The chemical problem at this site is to satisfy charged and greasy groups at once. The target, an acyl-CoA thioesterase from an unclassified Acinetobacter (possibly one domain of it), presents strands and loops where lysine, aspartate and glutamine lie beside hydrophobic side chains. A binder must cover the nonpolar patches while replacing the water it strips from the polar ones.

Target: MTTLTQDLIQLLSVVPKDQGYFLAQSKPLFGDHIFGGQLLAQSIISASYTCTLPLHSLHANFISAGHANQPVLFKVENLRDSHSFSTRQVTAIQHGKPIYMVMLSYMNNEMGME

Starting antibody Fv: VH: QVQLQESGAEVMKPGASVKISCKATGYTFTEGWIEWMKQRPGGGLEYIGEIYPKNGVTYYNEKFKGKATFTADTSSNTAYMQLSSLTSEDSAVYYCARRRDGDSYWGQGTTLTVSS VL: DIELTQSPATLSVTPGDSVSLSCRASQSVDYLLHWYQQKSHEPPRLLIKYISELASGIPSRFSGSGSGTDFTLSINSVETEDFGMYFCGQGYGEMLTFGGGTKLEIK

Folding the sequences together gives this model.
């Protein structure tokens, strides 16, 4: 087994930390700042623990640079749940400060996407 | 009911290593963190770090990097903490605790005495 | 690290008194603030999770309140079994931290 495979598994291994909070590792793959795609992937995985509807769209806001050698905490807020729609706000936090936010919109595809 | 059973008290010499065990029963071992804490006599609680047994993910308090090493054996539902290069500063009671969704249950504690 | 400062360090009371214990965080910990009780020669026990939720089996004379950085554990009509150490702990930071504790002792 390769070190790259282990790094990928650890990077994408987002685990529940507390009610509404998830913890993920970070790897210094491109220097000591976090690659933004990592935060998006980790945010989507974090929110997936809370919602079973398919992801429809997202809107991300980069707040500040994160440190790649430090873990990242993800707060998932349930903004809406209905039969056809769900909305989650995910905030990535490091050193007690937000570094990234994404709004995730979920939509049941049964009627609206046929 | 959740139960965590730690290994017995240890008396060690400076420079040695010790491995403390934490056997879990009463819940699915892979569902929840095992956290490790240190408490010196008359002192407060100090977080050492934690392991998520399902995938072996670990997080360490920077103060304890190089001092503590966590492992978990899912076949025996047992978590381990190894403390290396022991000094008198390592003399303390060590707790494991299981945390999930704010709930926590603590082991009985393992007293470690490091003396020359 | 997020520091938690507990006050007072020691609180001497008579059974039947009502008391409040303070925990102040160096920065916001959102709702991830918990209270623990530790009696002599025992491990800590969770009393209150998420600021104000009583843990299972904890008597209703215990209550928690606060927000952001200032938190309070209240014990209404202290019983003899309540004497011991009380710690606050936070799970918001990357590293969990605990307060230094308040010793509740009989006057």
């Amino acid at each position: 087994m390769t070190t790259l495979t282990q790094d990928l598994i650890q990077l994408l291994s987002v685990v529940p930390k507390d009610q509404g909070y998830f913890l993920a590792q970070s790897k210094p793959l491109f220097g000591d700042h976090i690659f933004g795609g990592q935060l998006l992937a980790q945010s989507i995985i974090s929110a997936s623990y809370t919602c079973t509807l398919p992801l429809h769209s997202l809107h991300a806001n980069f707040i500040s640079a994160g440190h790649a050698n430090q873990p990242v905490l993800f707060k998932v807020e349930n903004l809406r749940d209905s039969h056809s729609f769900s909305t989650r706000q995910v905030t990535a936090i490091q050193h007690g400060k937000p570094i990234y936010m994404v709004m995730l919109s979920y939509m049941n595809n049964e009627m609206g996407m046929e | 009911q959740v139960q965590l059973q730690e290994s017995g008290a240890e008396v060690m010499k400076p420079g040695a290593s010790v491995k403390i065990s934490c056997k879990a029963t009463g819940y699915t071992f892979t569902e929840g963190w095992i956290e490790w804490m240190k408490q010196r006599p008359g002192g407060g609680l100090e977080y050492i770090g934690e392991i998520y047994p399902k995938n072996g993910v670990t997080y360490y308090n920077e103060k304890f990097k190089g001092k503590a090493t966590f492992t978990a054996d899912t076949s025996s539902n047992t978590a381990y903490m190894q403390l290396s290069s022991l000094t008198s500063e390592d003399s303390a009671v060590y707790y494991c605790a299981r945390r999930r969704d704010g709930d926590s249950y603590w082991g009985q504690g393992t007293t470690l005495t490091v003396s020359s | 690290d997020i520091e938690l400062t507990q006050s007072p360090a020691t609180l001497s009371v008579t059974p039947g008194d009502s008391v409040s214990l303070s925990c102040r965080a160096s920065q916001s910990v959102d709702y991830l603030l918990h209270w623990y009780q530790q009696k002599s020669h025992e491990p800590p026990r969770l009393l209150i999770k998420y600021i104000s939720e009583l843990a299972s089996g904890i008597p209703s004379r215990f209550s928690g309140s606060g927000s952001g950085t200032d938190f309070t554990l209240s014990i209404n009509s202290v019983e003899t079994e309540d004497f011991g150490m009380y710690f606050c702990g936070q799970g918001y930071g990357e590293m969990l931290t605990f307060g230094g504790g308040t010793k509740l002792e009989i006057k």

All structures and binding outcomes here are computed predictions, not experimental measurements. Numbering is sequential along each chain, and antibody residues are marked VH or VL. Each design is compared with the parent sequence, meaning the best one so far.

## Design 1: VL position 30

VL D30→R is strongly disfavored by the calculation. The CDR-L1 aspartate forms a salt bridge with target K75 and a hydrogen bond with target Y21. The mutant gives no reliable pose, so its contacts are unknown, but putting a positive charge opposite a lysine is a likely cause.

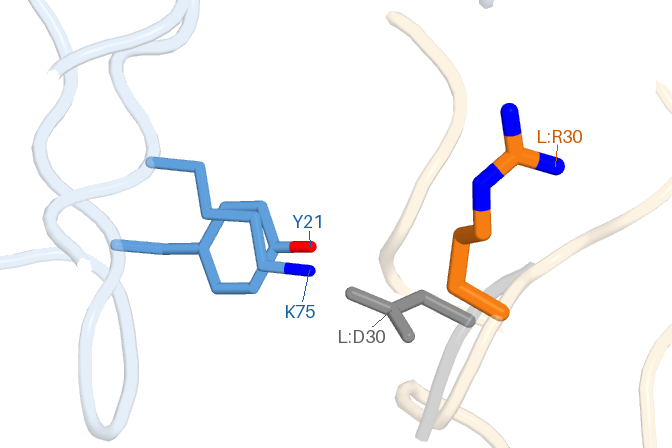
VL D30→R laid onto the parent's pose near target Y21 and K75, with the old side chain gray, the new one orange and target residues blue. Each close-up shows one of several predicted models, with close polar atoms joined by dashes; the text counts only contacts that most of the models share.

## Design 2: VH 102 and VL 50

With VH G102→R/VL Y50→L, predicted affinity decreases sharply. In the parent, the backbone of VH G102 hydrogen-bonds to target D18, while VL Y50 lies against target D18 and Q19, bonding to the former and to the latter's backbone. Leucine has no hydroxyl to offer, and arginine may crowd CDR-H3. The variant cannot be placed with confidence, and either mutation could be responsible.

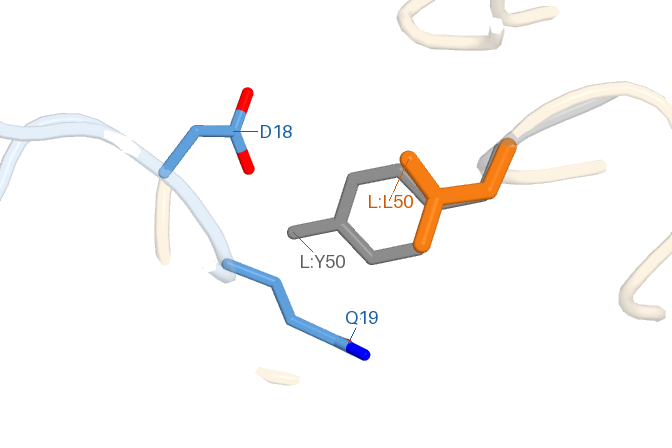
VL Y50→L laid onto the parent's pose beside target D18 and Q19.

## Design 3: VL 31 and 92

VL Y31→R/Y92→F is computed to be favorable and becomes the parent sequence. In CDR-L1, arginine keeps the tyrosine's hydrogen bond to the target Q19 backbone and its packing against target Y21. In CDR-L3, phenylalanine still covers target Y21, I93 and G96 and adds L73. VH D101 also comes to rest against target Q19. Shedding a hydroxyl plausibly suits this hydrophobic patch, though the two mutations' contributions cannot be separated.

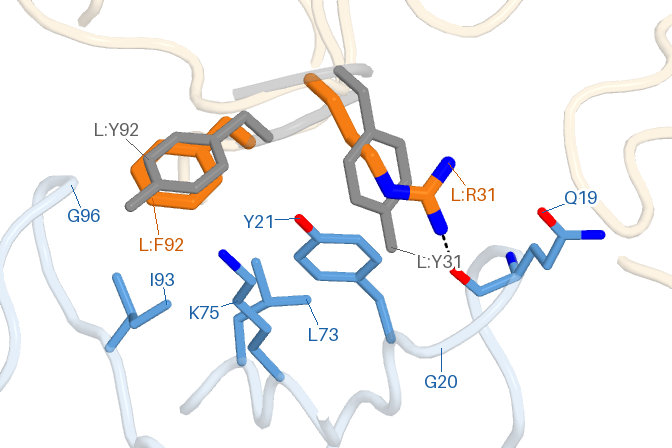
VL Y31→R/Y92→F with target Q19, Y21, L73, I93 and G96.

## Design 4: VL 31 and 53

VL R31→M/E53→D is predicted to destabilize the complex. Methionine loses both the bond to the target Q19 backbone and the contact with target Y21. VL E53 in CDR-L2 only grazes target Q19, and the shorter aspartate makes no lasting contact. The missing donor at VL 31 seems the likelier cause, although it is not tested alone.

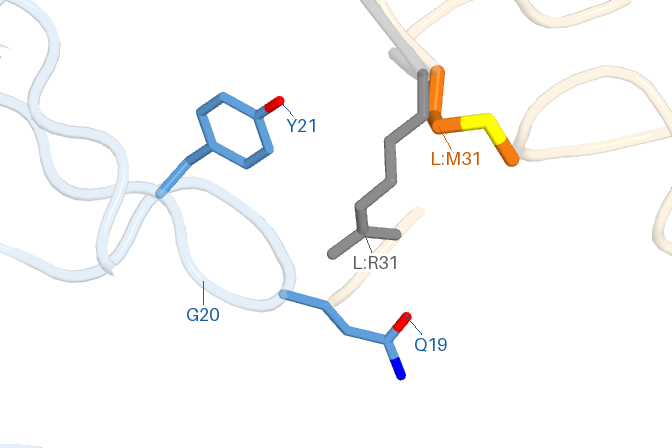
VL R31→M near target Q19, G20 and Y21.

## Design 5: VL 31 and 94

VL R31→K/E94→T leaves predicted affinity essentially unchanged, and the parent stays. Lysine, another long donor, reproduces arginine's contacts with target Q19 and Y21. Threonine in CDR-L3 still touches target P71 but gives up the glutamate's packing and backbone hydrogen bond at target H95. Those contacts appear dispensable, unless the two mutations offset each other.

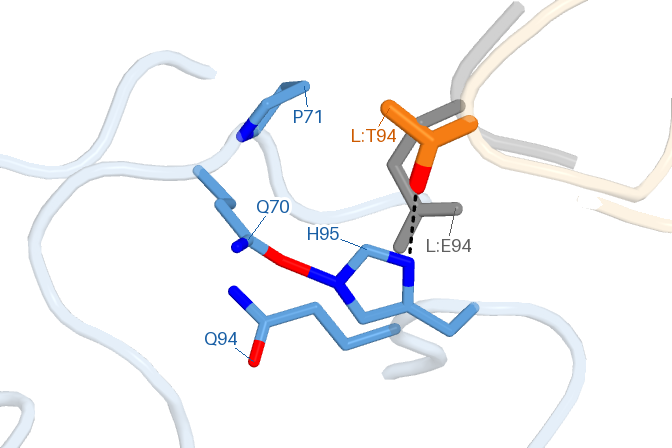
VL E94→T beside target P71 and H95.

## Design 6: VL 31 and 32

The calculation strongly disfavors VL R31→L/L32→F. Leucine at VL 31, like methionine, lets go of target Q19 and Y21, while phenylalanine at VL 32 keeps the packing against target D18 and Y21. The losses spread: VH D101 leaves target Q19, VL Y50 loses its bond to that residue's backbone, and VL F92 leaves target I93. A missing donor and a bulkier neighbor may together unsettle this region.

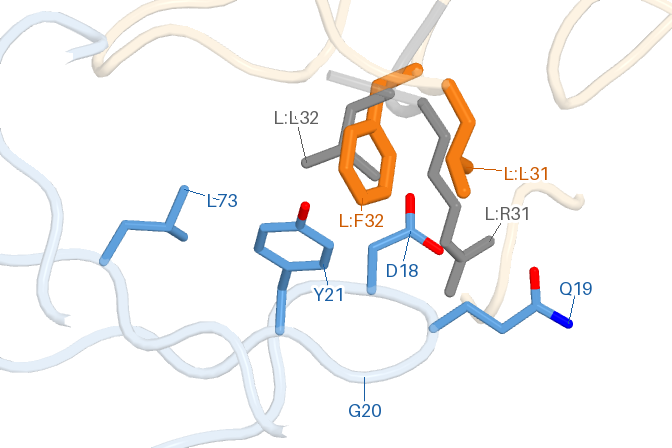
VL R31→L/L32→F with target D18, Q19, Y21 and L73.

## Design 7: VH position 101

VH D101→N is computed to be about neutral and is not kept. The CDR-H3 aspartate rests against target Q19, whereas asparagine only brushes target D18 and Q19. The negative charge here seems to matter little.

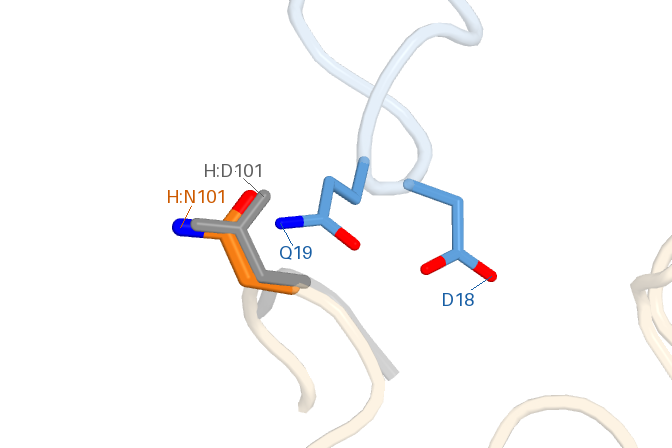
VH D101→N near target D18 and Q19.

## Design 8: VH 50 and VL 92

Predicted affinity decreases with VH E50→Y/VL F92→Q. In CDR-H2, tyrosine trades the salt bridge to target K17 for packing against target L23. Glutamine at VL 92 loses target Y21 and only skims L73, I93 and G96. VH Y59 leaves target L23 and P71, and VL E94 loses its bond to target H95.

New contacts, from VH Y52 to target P16 and from the VL G91 backbone to target K17, do not compensate. Both the lost charge pair and the polar amide on a greasy patch are plausible costs.

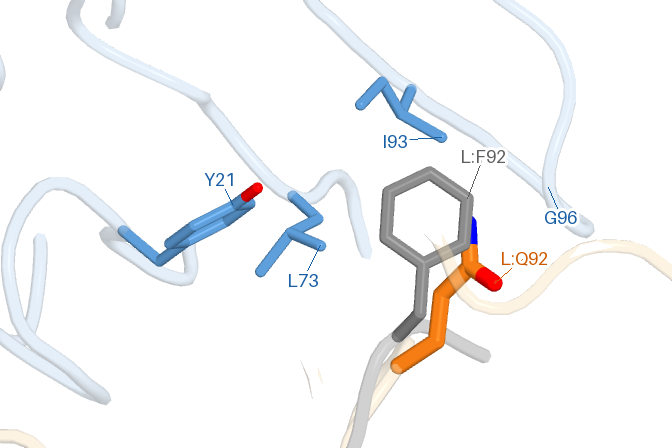
VL F92→Q with target Y21, L73, I93 and G96.

## Design 9: VL position 94

VL E94→Y is predicted to stabilize the complex and is carried forward. Tyrosine keeps the contact with target P71 and drops those with target H95, while the VH T58 backbone gains a hydrogen bond to target Q25. Aromatic rings often pack well on proline, which may explain the gain, along with that new bond.

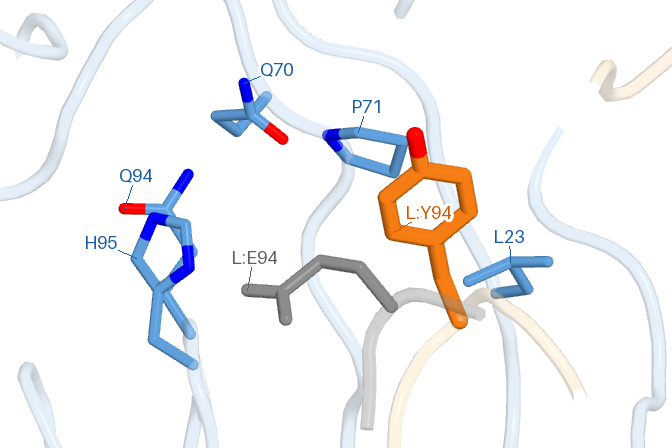
VL E94→Y among target L23, P71 and H95.

## Design 10: VH 35 and VL 91

The calculation favors VH E35→Q/VL G91→S, making it the new parent sequence. VH E35 in CDR-H1 has only a marginal contact with target K17, and glutamine has no stable one. Serine in CDR-L3 adds a hydrogen bond to target D18, where glycine made no steady contact.

Nearby, VH R99 gains a salt bridge to target D18 and the VH D101 backbone bonds to target Q19, while VH G102 releases target D18. Better pairing of that carboxylate is a reasonable explanation, but neither mutation can be credited alone.

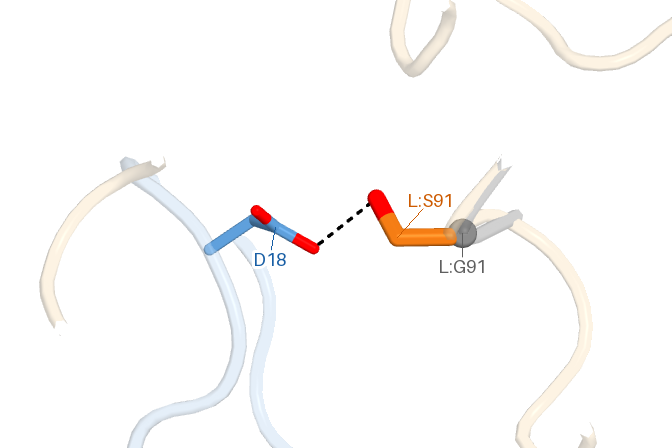
VL G91→S beside target D18.

## Design 11: VL position 91

VL S91→N is computed to be unfavorable. Asparagine keeps the hydrogen bond to target D18 and adds packing against target K17, and the VH G102 backbone bond to target D18 returns. These contacts do not explain the decline. Perhaps the larger amide fits less comfortably or costs more to desolvate.

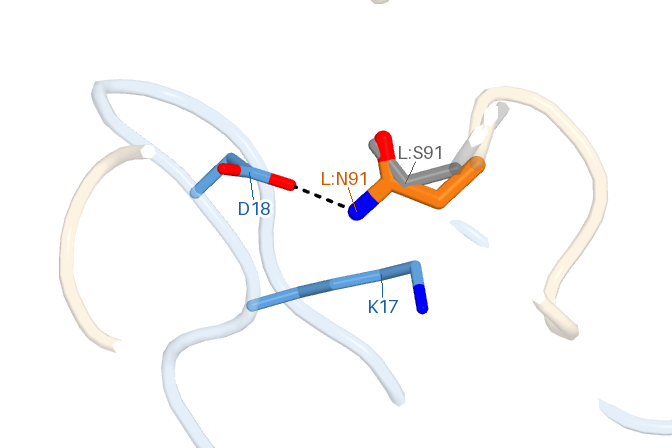
VL S91→N with target K17 and D18.

## Design 12: VH 52 and VL 94

VH Y52→K/VL Y94→F is predicted to destabilize the complex severely. The pose shifts: lysine in CDR-H2 abandons the tyrosine's contact with target V15 and merely grazes target Y49, while VL F94 moves from target P71 to V15, L23, A24 and Q25. VH W33 loses target V15 and P16, and VH T58 loses target Q25.

New contacts from VH Y59, R99 and G102 do not make up for this. Replacing a ring on valine with a charge is the more drastic change, so it is the main suspect.

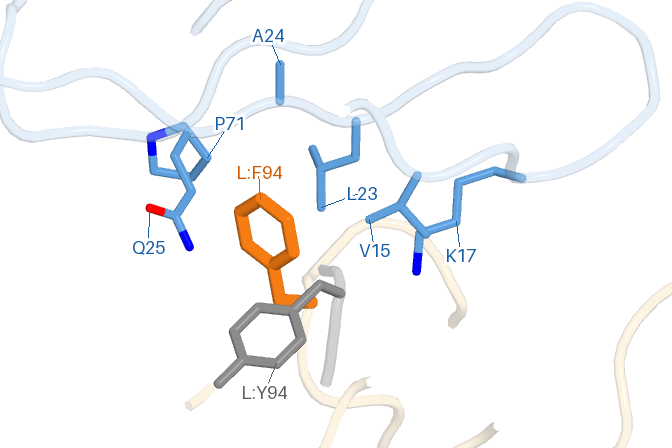
VL Y94→F with the parent laid onto the new pose, near target V15, L23, A24, Q25 and P71.

## Design 13: VL 50 and 92

VL Y50→R/F92→I is disfavored by the calculation. Arginine in CDR-L2 forms a salt bridge with target D18 and still touches Q19, but loses the bond to the Q19 backbone. Isoleucine reaches only target L73, giving up Y21, I93 and G96. VL S91 releases target D18 and VH D101 leaves target Q19, although VH G102 regains its bond to target D18. The new charge pair apparently cannot offset a disturbed network and reduced hydrophobic coverage.

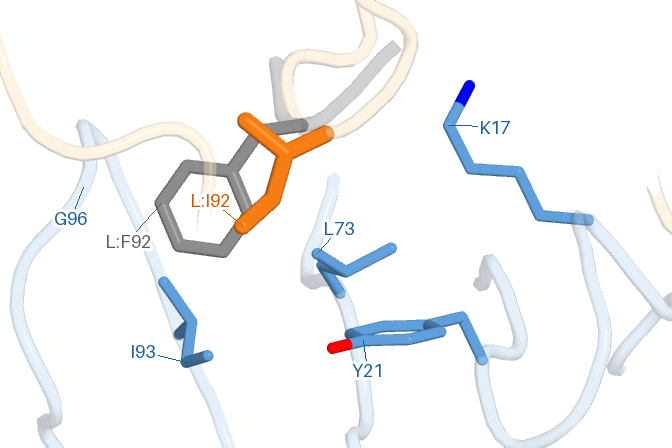
VL F92→I with target Y21, L73, I93 and G96.

## Design 14: VH position 33

Predicted affinity decreases for VH W33→R. Like the CDR-H1 tryptophan, arginine packs against target V15 and bonds to the P16 backbone. It also contacts target K17 and bonds to its backbone, but this brings two positive charges together. VH V57 gains target V15, while the bonds from VH D101 to target Q19 and from VL Y50 to target D18 disappear. Repulsion and those losses probably outweigh the additions.

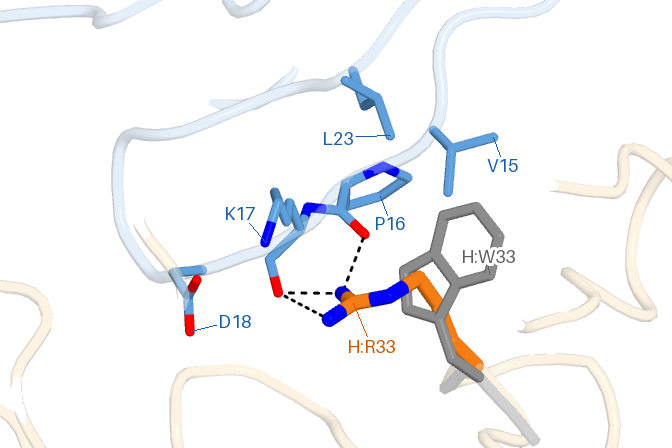
VH W33→R with target V15, P16, K17, D18 and L23.

## Design 15: VL position 94

VL Y94→F alone makes no appreciable difference to predicted affinity, so tyrosine stays. Both rings rest against target P71, suggesting that the hydroxyl is unnecessary. This also points to VH Y52→K as the main problem in design 12.

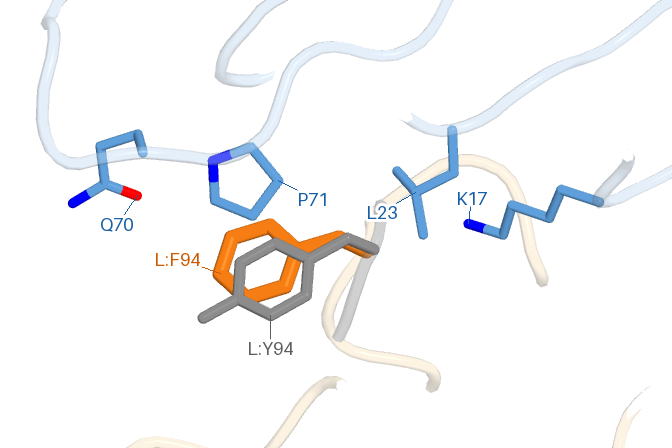
VL Y94→F near target L23 and P71.

## What this target wants

The best sequence is design 10, which the calculation strongly favors over the start, with a confidently modelled interface. It carries VH E35→Q and VL Y31→R/G91→S/Y92→F/E94→Y.

Final sequence: VH: QVQLQESGAEVMKPGASVKISCKATGYTFTEGWIQWMKQRPGGGLEYIGEIYPKNGVTYYNEKFKGKATFTADTSSNTAYMQLSSLTSEDSAVYYCARRRDGDSYWGQGTTLTVSS VL: DIELTQSPATLSVTPGDSVSLSCRASQSVDRLLHWYQQKSHEPPRLLIKYISELASGIPSRFSGSGSGTDFTLSINSVETEDFGMYFCGQSFGYMLTFGGGTKLEIK

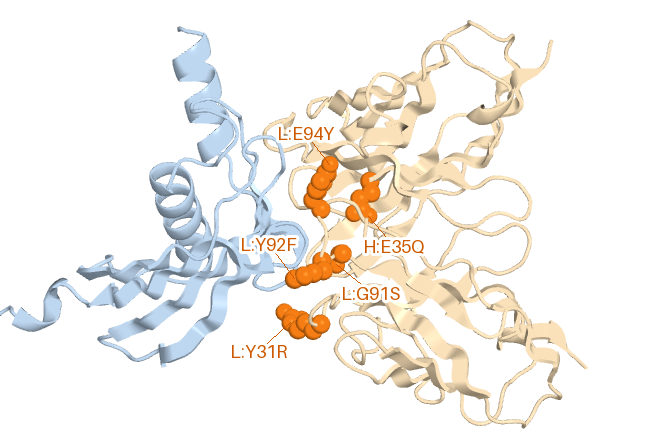
The final complex, with the target pale blue, the binder pale orange and side chains that differ from the start as orange spheres.

The predictions favor acids facing the target's lysines, with VL D30 at K75 and VH E50 at K17. Around target D18 and Q19, they favor a network of hydrogen-bond donors: VH R99, VL Y50, a small serine at VL 91, and arginine or lysine at VL 31.

On the nonpolar patches they favor aromatic rings. VH W33 and Y52 cover target V15, VH Y59 covers target L23 and P71, VL F92 spans target Y21, L73, I93 and G96, and either tyrosine or phenylalanine at VL 94 suits target P71. Several of these preferences rest on paired mutations or on modelled contacts alone.

The predictions argue against positive charges near target K17 or K75, nonpolar side chains at VL 31, enlarging VL S91 to asparagine, and giving up the rings at VH 33, VH 52, VL 50 or VL 92, even when the replacement adds a hydrogen bond or salt bridge.